Nanobody recognition of a DUF2129 domain-containing protein

The surface covered by this nanobody is made of β-strands, two helical stretches and nearby loops of a DUF2129 domain-containing protein from Thermoplasmata. The strands present tyrosines, aliphatic side chains and a glutamate. One helix offers an arginine and an asparagine, the other a leucine and serines.

Target sequence: MVVKEIVGRHRYILFYTNEMGKNEIVRRIKKYGDSIKLAFYNGKYGIVKIPHKEKEQVIGFLRNVGIETIKTSGTIKKLKKLISSSLQA

Starting nanobody: QVQLQESGGGLVQPGGSLRLSCAASGSLSSETNVGWYRQVPGKERELVATIKSDGSTRFADSARGRFTISRGNAKNTVYLQMNNLKPEDTAVYYCWSLYIGYRLRDTWGQGTQVTVSS

Here is the predicted structure of the unmutated complex.
């Protein structure tokens, strides 16, 4: 058995909406399929978790449904830190 | 903080064209995305188009093929050219910028009304 082949790599995408409702974001994301998971959303900035292989497809899809993408990262912590810093000014 | 001011809105017949302008109060940095959103009363603001400092552009499905976005030579002006306008394009159009540096900072204009009516 090759255990390391079971573990899929994931990426996180930081996105921006101005006050889009969480239910509407979920509705739009579901149009892509089931592989996009909403990991964080505060009403302005959000983070989705996606399979690494689908990064470019998801970025294109999100922009086509009106969600501006900002940055990708291998860790959610780095993106949450950027969001946190943005709330303090 | 940069201030944004829109102009160019108005009343236009279906099939017509309008060019919206957005003037920034200072130079937009190379770390800033700029663009346009629109809002129909009672609905959320939705993205129309963005342009990055490197010139790359993105469009919502509703705008693709009909709208173009560009930056002026002076680095402080953004344009939205809207062609083949339809009644469903009626909305308040907002200029928008997002600074993406060590912090995130969005800035909005006051909006300009576009009405497409026969």
């Amino acid at each position: 058995m090759v255990v390391k082949e079971i573990v899929g790599r994931h990426r996180y995408i930081l996105f921006y909406t101005n006050e889009m409702g969480k239910n509407e974001i979920v509705r739009r994301i579901k149009k892509y399929g089931d592989s996009i998971k909403l990991a964080f959303y505060n009403g302005k900035y959000g983070i989705v978790k996606i399979p690494h292989k689908e990064k470019e497809q998801v970025i294109g899809f999100l922009r086509n449904v009106g969600i501006e993408t900002i940055k990708t990262s291998g860790t959610i912590k780095k993106l949450k830190k950027l969001i946190s810093s943005s709330l303090q000014a | 903080q940069v201030q944004l001011q829109e102009s160019g809105g108005g009343l236009v017949q279906p099939g017509g064209s309008l060019r919206l302008s957005c003037a920034a109060s200072g130079s937009l940095s190379s770390e800033t995305n700029v663009g346009w959103y629109r809002q129909v009363p009672g609905k959320e603001r939705e993205l129309v188009a963005t342009i990055k400092s490197d010139g790359s552009t993105r469009f919502a499905d509703s705008a693709r093929g009909r709208f173009t976005i560009s930056r002026g030579n002076a680095k402080n002006t953004v344009y939205l050219q809207m062609n083949n306008l339809k009644p469903e394009d009626t909305a308040v159009y907002y200029c928008w910028s997002l600074y993406i540096g060590y912090r995130l900072r969005d800035t909005w204009g006051q909006g300009t009304q576009v009405t497409v009516s026969s």

All structures and binding outcomes here are computed, and none has been checked by experiment. Numbering is sequential along each chain and follows no antibody scheme. Mutations are always in the binder, and each variant is compared with the parent sequence, meaning the best design up to that point.

(1) In W96F+L104G+D106N, three CDR3 residues change. W96 and D106 both hydrogen-bond to target Y16, D106 also pairs with target K44, and L104 rests against target Y45, L82 and S86. The modeled mutations appear to impair binding severely, and no reliable complex emerges. The loss of a hydrogen-bond donor, a hydrophobic side chain and a charge could each contribute.

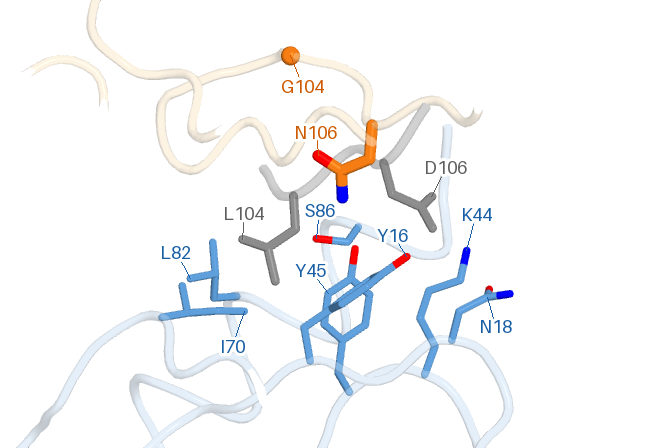
D106N and L104G, laid onto the parent's pose, near target Y16, K44, Y45 and L82, with old side chains gray, new ones orange and target residues blue. Dashes in these pictures mark polar contacts in a single prediction; the text follows the consensus of the predictions, so the two can differ.

(2) S56D+T57D alters two CDR2 residues that have no steady contact with the target. When it is introduced, the predicted complex is tighter. D56 forms a salt bridge with target R63, D57 grazes that arginine, and binder T50 gains a hydrogen bond to it. Binder K52 and R58 place positive charge near target R63, so the acids probably ease that repulsion. Both mutations enter the parent sequence.

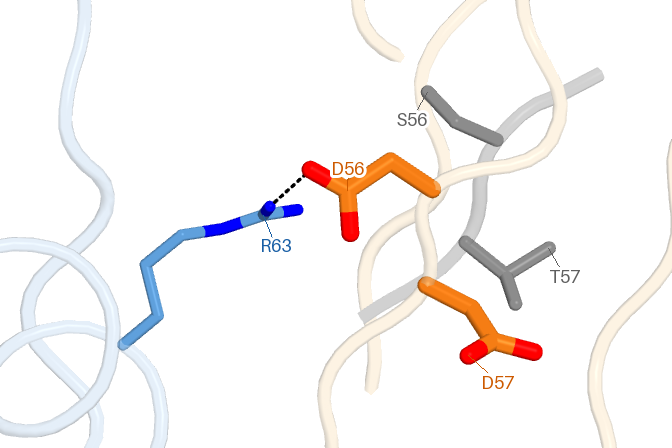
S56D and T57D beside target R63.

(3) F59L+L98K+D106Y replaces F59, which skims target R63 and N64, L98, which lies against target Y16 and I70, and D106, the partner of target Y16 and K44. This variant is predicted to be strongly affinity-lowering and has no dependable pose. Putting a charge on a hydrophobic patch while removing a salt bridge is a plausible cause.

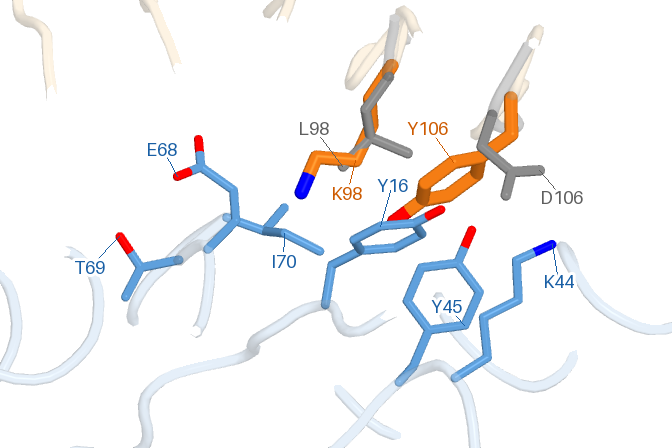
L98K and D106Y, laid onto the parent's pose, with target Y16, K44, Y45 and I70.

(4) K52Q+L104K changes K52 of CDR2, close to the like charge of target R63, and L104, now nestled among target Y45, I70, L82 and S86. In the model, binding is greatly impaired, and the binder cannot be placed with confidence. Any relief of repulsion at 52 may be outweighed by a lysine in the largely nonpolar site at 104.

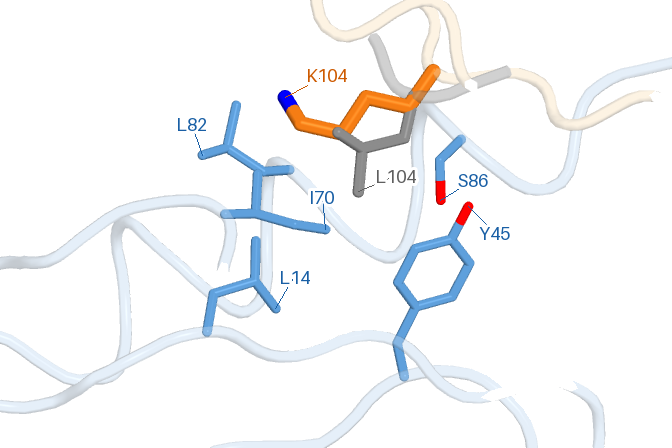
L104K among target L14, Y45, I70, L82 and S86.

(5) D56N+L98Y+Y102L acts on the salt bridge from D56 to target R63, the contact of L98 with target Y16 and I70, and Y102, which only brushes target L82. With these mutations the computed complex is much weaker, and its arrangement is uncertain. Asparagine cannot supply the charge, and tyrosine may fit poorly in the leucine's space.

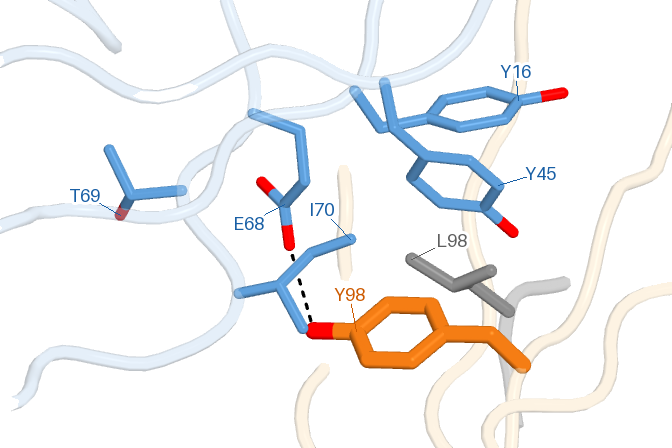
L98Y with target Y16, Y45, E68 and I70.

(6) L104Q+R105L exchanges the leucine seated between target Y45 and L82 and its neighbor R105, which has only a glancing contact with target Y45. The prediction marks it as strongly affinity-lowering. Neither new residue holds a steady contact, although binder I100 now reaches target L82. A leucine one position along does not seem to substitute for the one at 104.

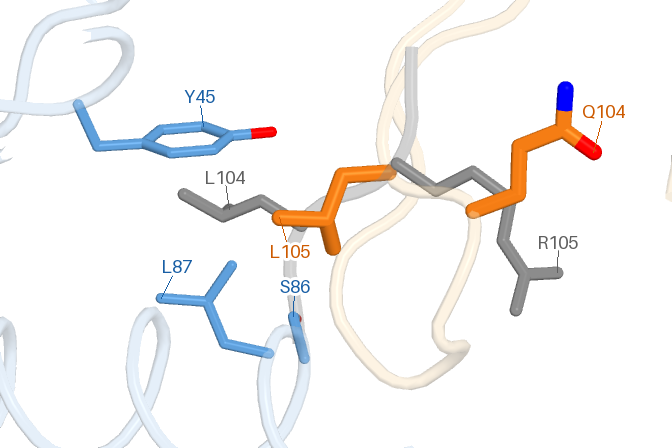
L104Q and R105L near target Y45, S86 and L87, with the parent laid onto the new pose.

(7) I100V+L104A shortens two CDR3 side chains: I100, which covers target I70, and L104, which spans target Y45, I70, L82 and S86. Binding appears impaired in the model. V100 still meets target I70, whereas A104 keeps its packing only with target Y45 and makes a main-chain hydrogen bond to target L82. Less buried nonpolar surface is the likely cost.

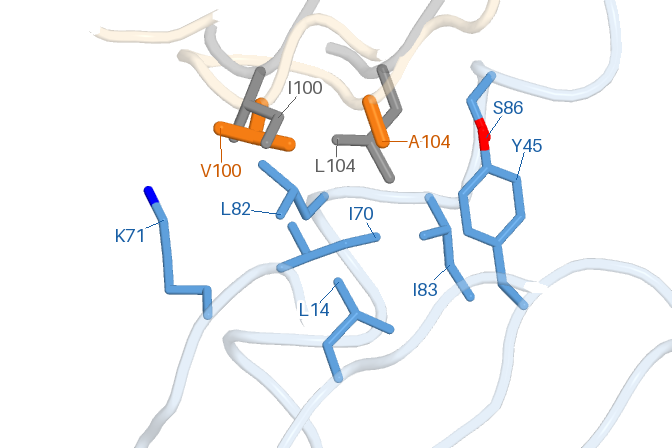
L104A and I100V with target Y45, I70, L82 and S86.

(8) K52R+I100L+L104R changes the lysine near target R63, the isoleucine on target I70 and the leucine beside target Y45 and L82. The resulting complex is predicted to be far weaker. R52 gains a salt bridge with target E68 and hydrogen bonds to target T69, and L100 retains target I70, but R104 loses its hold on target Y45 and I70. The added polar contacts apparently do not compensate, and R52 still faces a like charge.

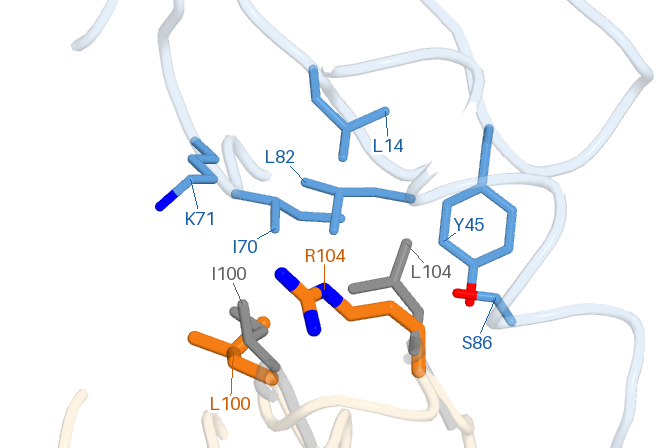
L104R and I100L with target Y45, I70, L82 and S86.

(9) N33D+L98I involves N33 of CDR1, hydrogen-bonded to target E68, and L98, in contact with target Y16 and I70. The variant is computed to be affinity-lowering. D33 sets one carboxylate near another, I98 trades target Y16 for Y45, and the salt bridge from binder D56 disappears. Charge repulsion and the altered branching may both displace the binder.

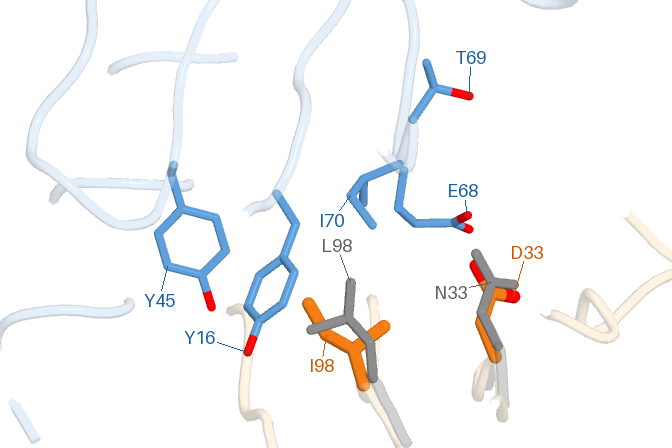
L98I and N33D with target Y16, Y45, E68 and I70.

(10) N33D+K52R+L104S combines changes to the asparagine bonded to target E68, the lysine near target R63 and the leucine against target Y45 and L82. Modeling suggests sharply impaired binding and yields no trustworthy pose. An acid facing a glutamate and a small polar residue in a hydrophobic site are both possible liabilities.

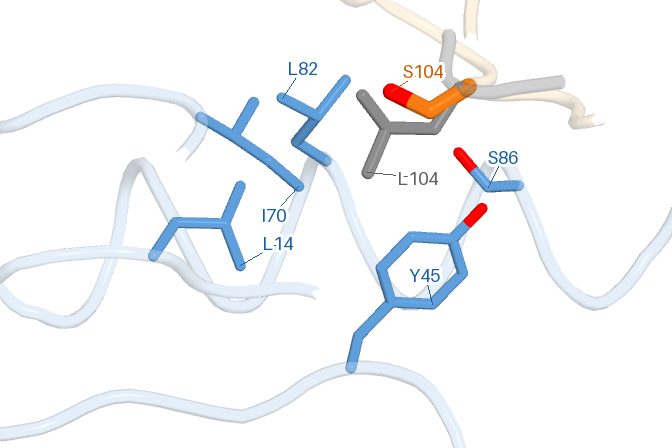
L104S, laid onto the parent's pose, with target Y45, I70, L82 and S86.

(11) I51Y+F59Y places tyrosines at two CDR2 positions on the fringe of the interface, where I51 skirts target R63 and F59 skirts target R63 and N64. When they are introduced, the modeled complex is weaker. Neither tyrosine engages the target steadily, and binder T50 loses its hydrogen bond to target R63. The extra bulk may disturb CDR2 indirectly.

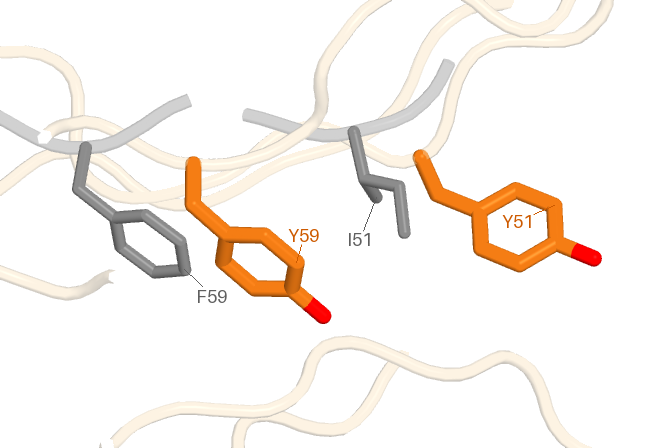
F59Y and I51Y, with no target residue close enough to be drawn.

(12) T50H+K52E+W96L replaces T50, hydrogen-bonded to target R63 and E68, K52, near target R63, and W96, which bonds to target Y16 and leans on it and on target E68. The expected effect is strongly affinity-lowering. E52 pairs with target R63, but binder D56 ceases to, so one salt bridge merely replaces another. H50 and L96 keep some packing without the original hydrogen bonds, which probably accounts for part of the decline.

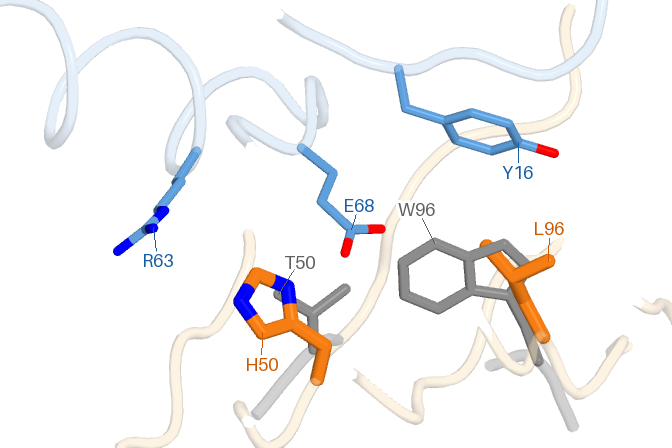
T50H and W96L with target Y16, R63 and E68.

(13) E31S+T32N+Y102R alters two CDR1 residues without steady target contacts, along with the tyrosine that brushes target L82. What is modeled here appears to enhance binding. S31 and N32 make no lasting contact, and R102 only grazes target L82 and S85, so the contacts do not explain the gain. All three mutations join the parent sequence.

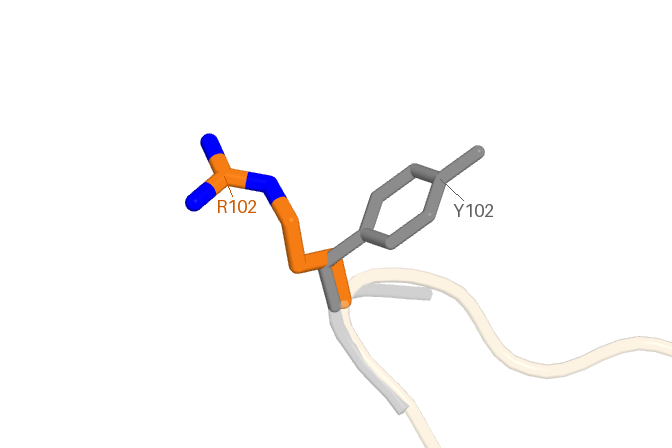
Y102R, with no target residue near enough to be drawn.

(14) D56H+R58K+L98M changes D56 and R58, which both meet target R63, and L98, on target Y16 and I70. The predicted complex is much weaker and has no well-defined pose. As with D56N, the acid that balances target R63 is gone, but both variants also alter L98, so the causes cannot be separated.

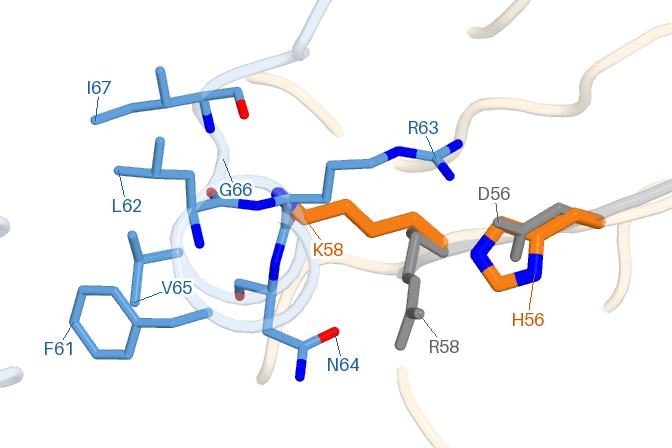
R58K and D56H, laid onto the parent's pose, beside target R63, N64 and neighboring residues.

(15) F59A+Y99R removes two aromatic rings: F59, in marginal contact with target N64, and Y99 of CDR3, which has no steady partner. The variant is predicted to be affinity-enhancing. Neither new residue adds a contact, but binder N32 and N33 gain hydrogen bonds to the main chain of target I70 and T69, respectively, while L104 gives up some packing. A small resettling that brings CDR1 against the strand may be responsible. Both mutations are carried into the parent sequence.

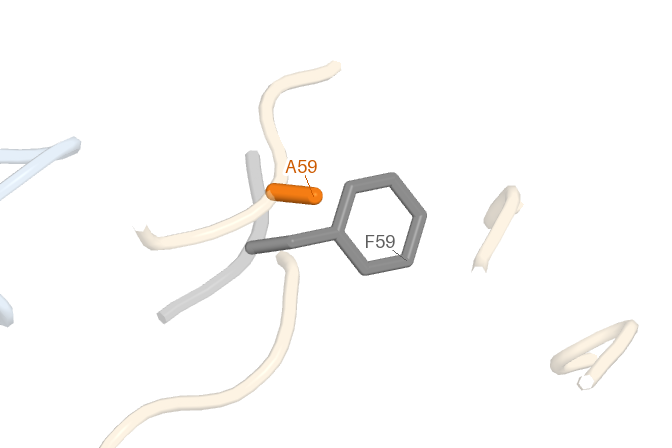
F59A, with no target residue within drawing range.

(16) D57T+R103G restores the threonine at 57, where the aspartate only skims target R63, and removes a side chain lying along target S85 and S86. Modeled binding appears essentially unaffected. T57 and G103 touch the target only lightly, which suggests that neither old side chain is essential and that D56 is the more useful of the two CDR2 acids. The parent sequence is retained.

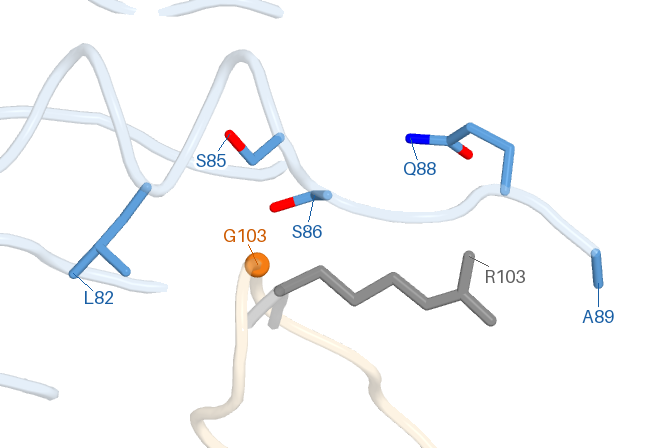
R103G near target L82, S85, S86 and A89.

(17) N33Y+L104R replaces N33, now bonded to target E68 and the main chain of target T69, and L104, now against target L14, Y45 and L82. With this pair, the computed complex is far weaker, and no credible pose is found. Tyrosine probably cannot reproduce the compact bonding of asparagine, and arginine again brings charge to a nonpolar site.

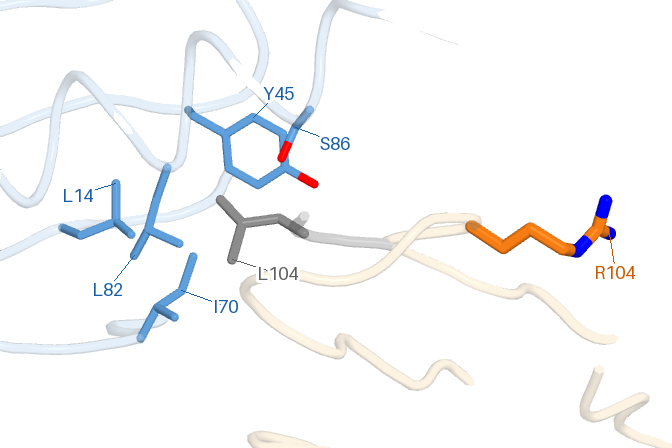
L104R, laid onto the parent's pose, with target L14, Y45, I70 and L82.

(18) K52E+L104G+D106N changes K52, which now touches target R63 and bonds to target T69, L104, on target L14, Y45 and L82, and D106, paired with target Y16 and K44. It is predicted to be strongly affinity-lowering, with no settled binding mode. Variant 1 shares L104G+D106N and fares similarly, which casts suspicion on losing the leucine and the salt bridge together.

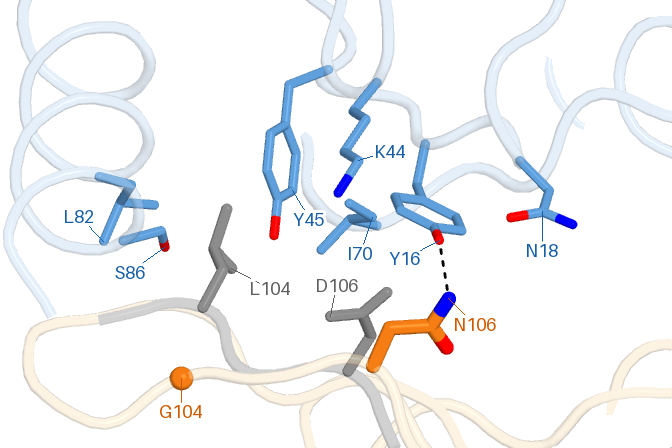
L104G and D106N with target Y16, K44, Y45 and L82.

The best design overall is variant 15, which carries E31S+T32N+S56D+T57D+F59A+Y99R+Y102R. Its predicted binding is far better than that of the starting nanobody, and its interface is modeled with confidence.

Final sequence: QVQLQESGGGLVQPGGSLRLSCAASGSLSSSNNVGWYRQVPGKERELVATIKSDGDDRAADSARGRFTISRGNAKNTVYLQMNNLKPEDTAVYYCWSLRIGRRLRDTWGQGTQVTVSS

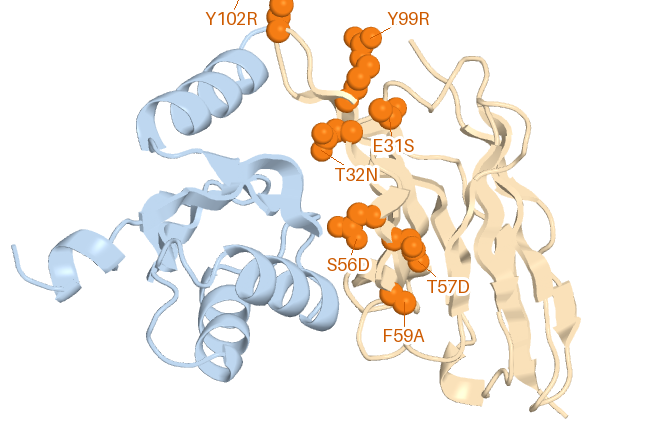
The final complex, with the target pale blue, the binder pale orange and side chains that differ from the start shown as orange spheres.

The predictions favor a binder that covers the nonpolar surface of target L14, Y16, Y45, I70 and L82 with aliphatic CDR3 side chains: leucine at 98 and 104 and isoleucine at 100. Every variant that replaces either leucine fares worse, although each also carries other mutations. Binder W96 and D106 supply hydrogen bonds to target Y16, and the acid at 106 also pairs with target K44. Framework Y37, L47 and W108 extend the covered surface.

On the polar side, the predictions favor an acid at binder 56 opposite target R63, small neutral hydrogen-bonding residues at binder 33 and 50 for target E68, and an asparagine at binder 32 within reach of the main chain of target I70. The gains come from variants that change peripheral positions and leave the existing core intact. The changes to avoid, by the same predictions, are charged, polar or very small residues at binder 104, reshaping of 98, an acid facing target E68, added bulk at 51 and 59 together, and loss of the hydrogen bonds to target Y16 and E68.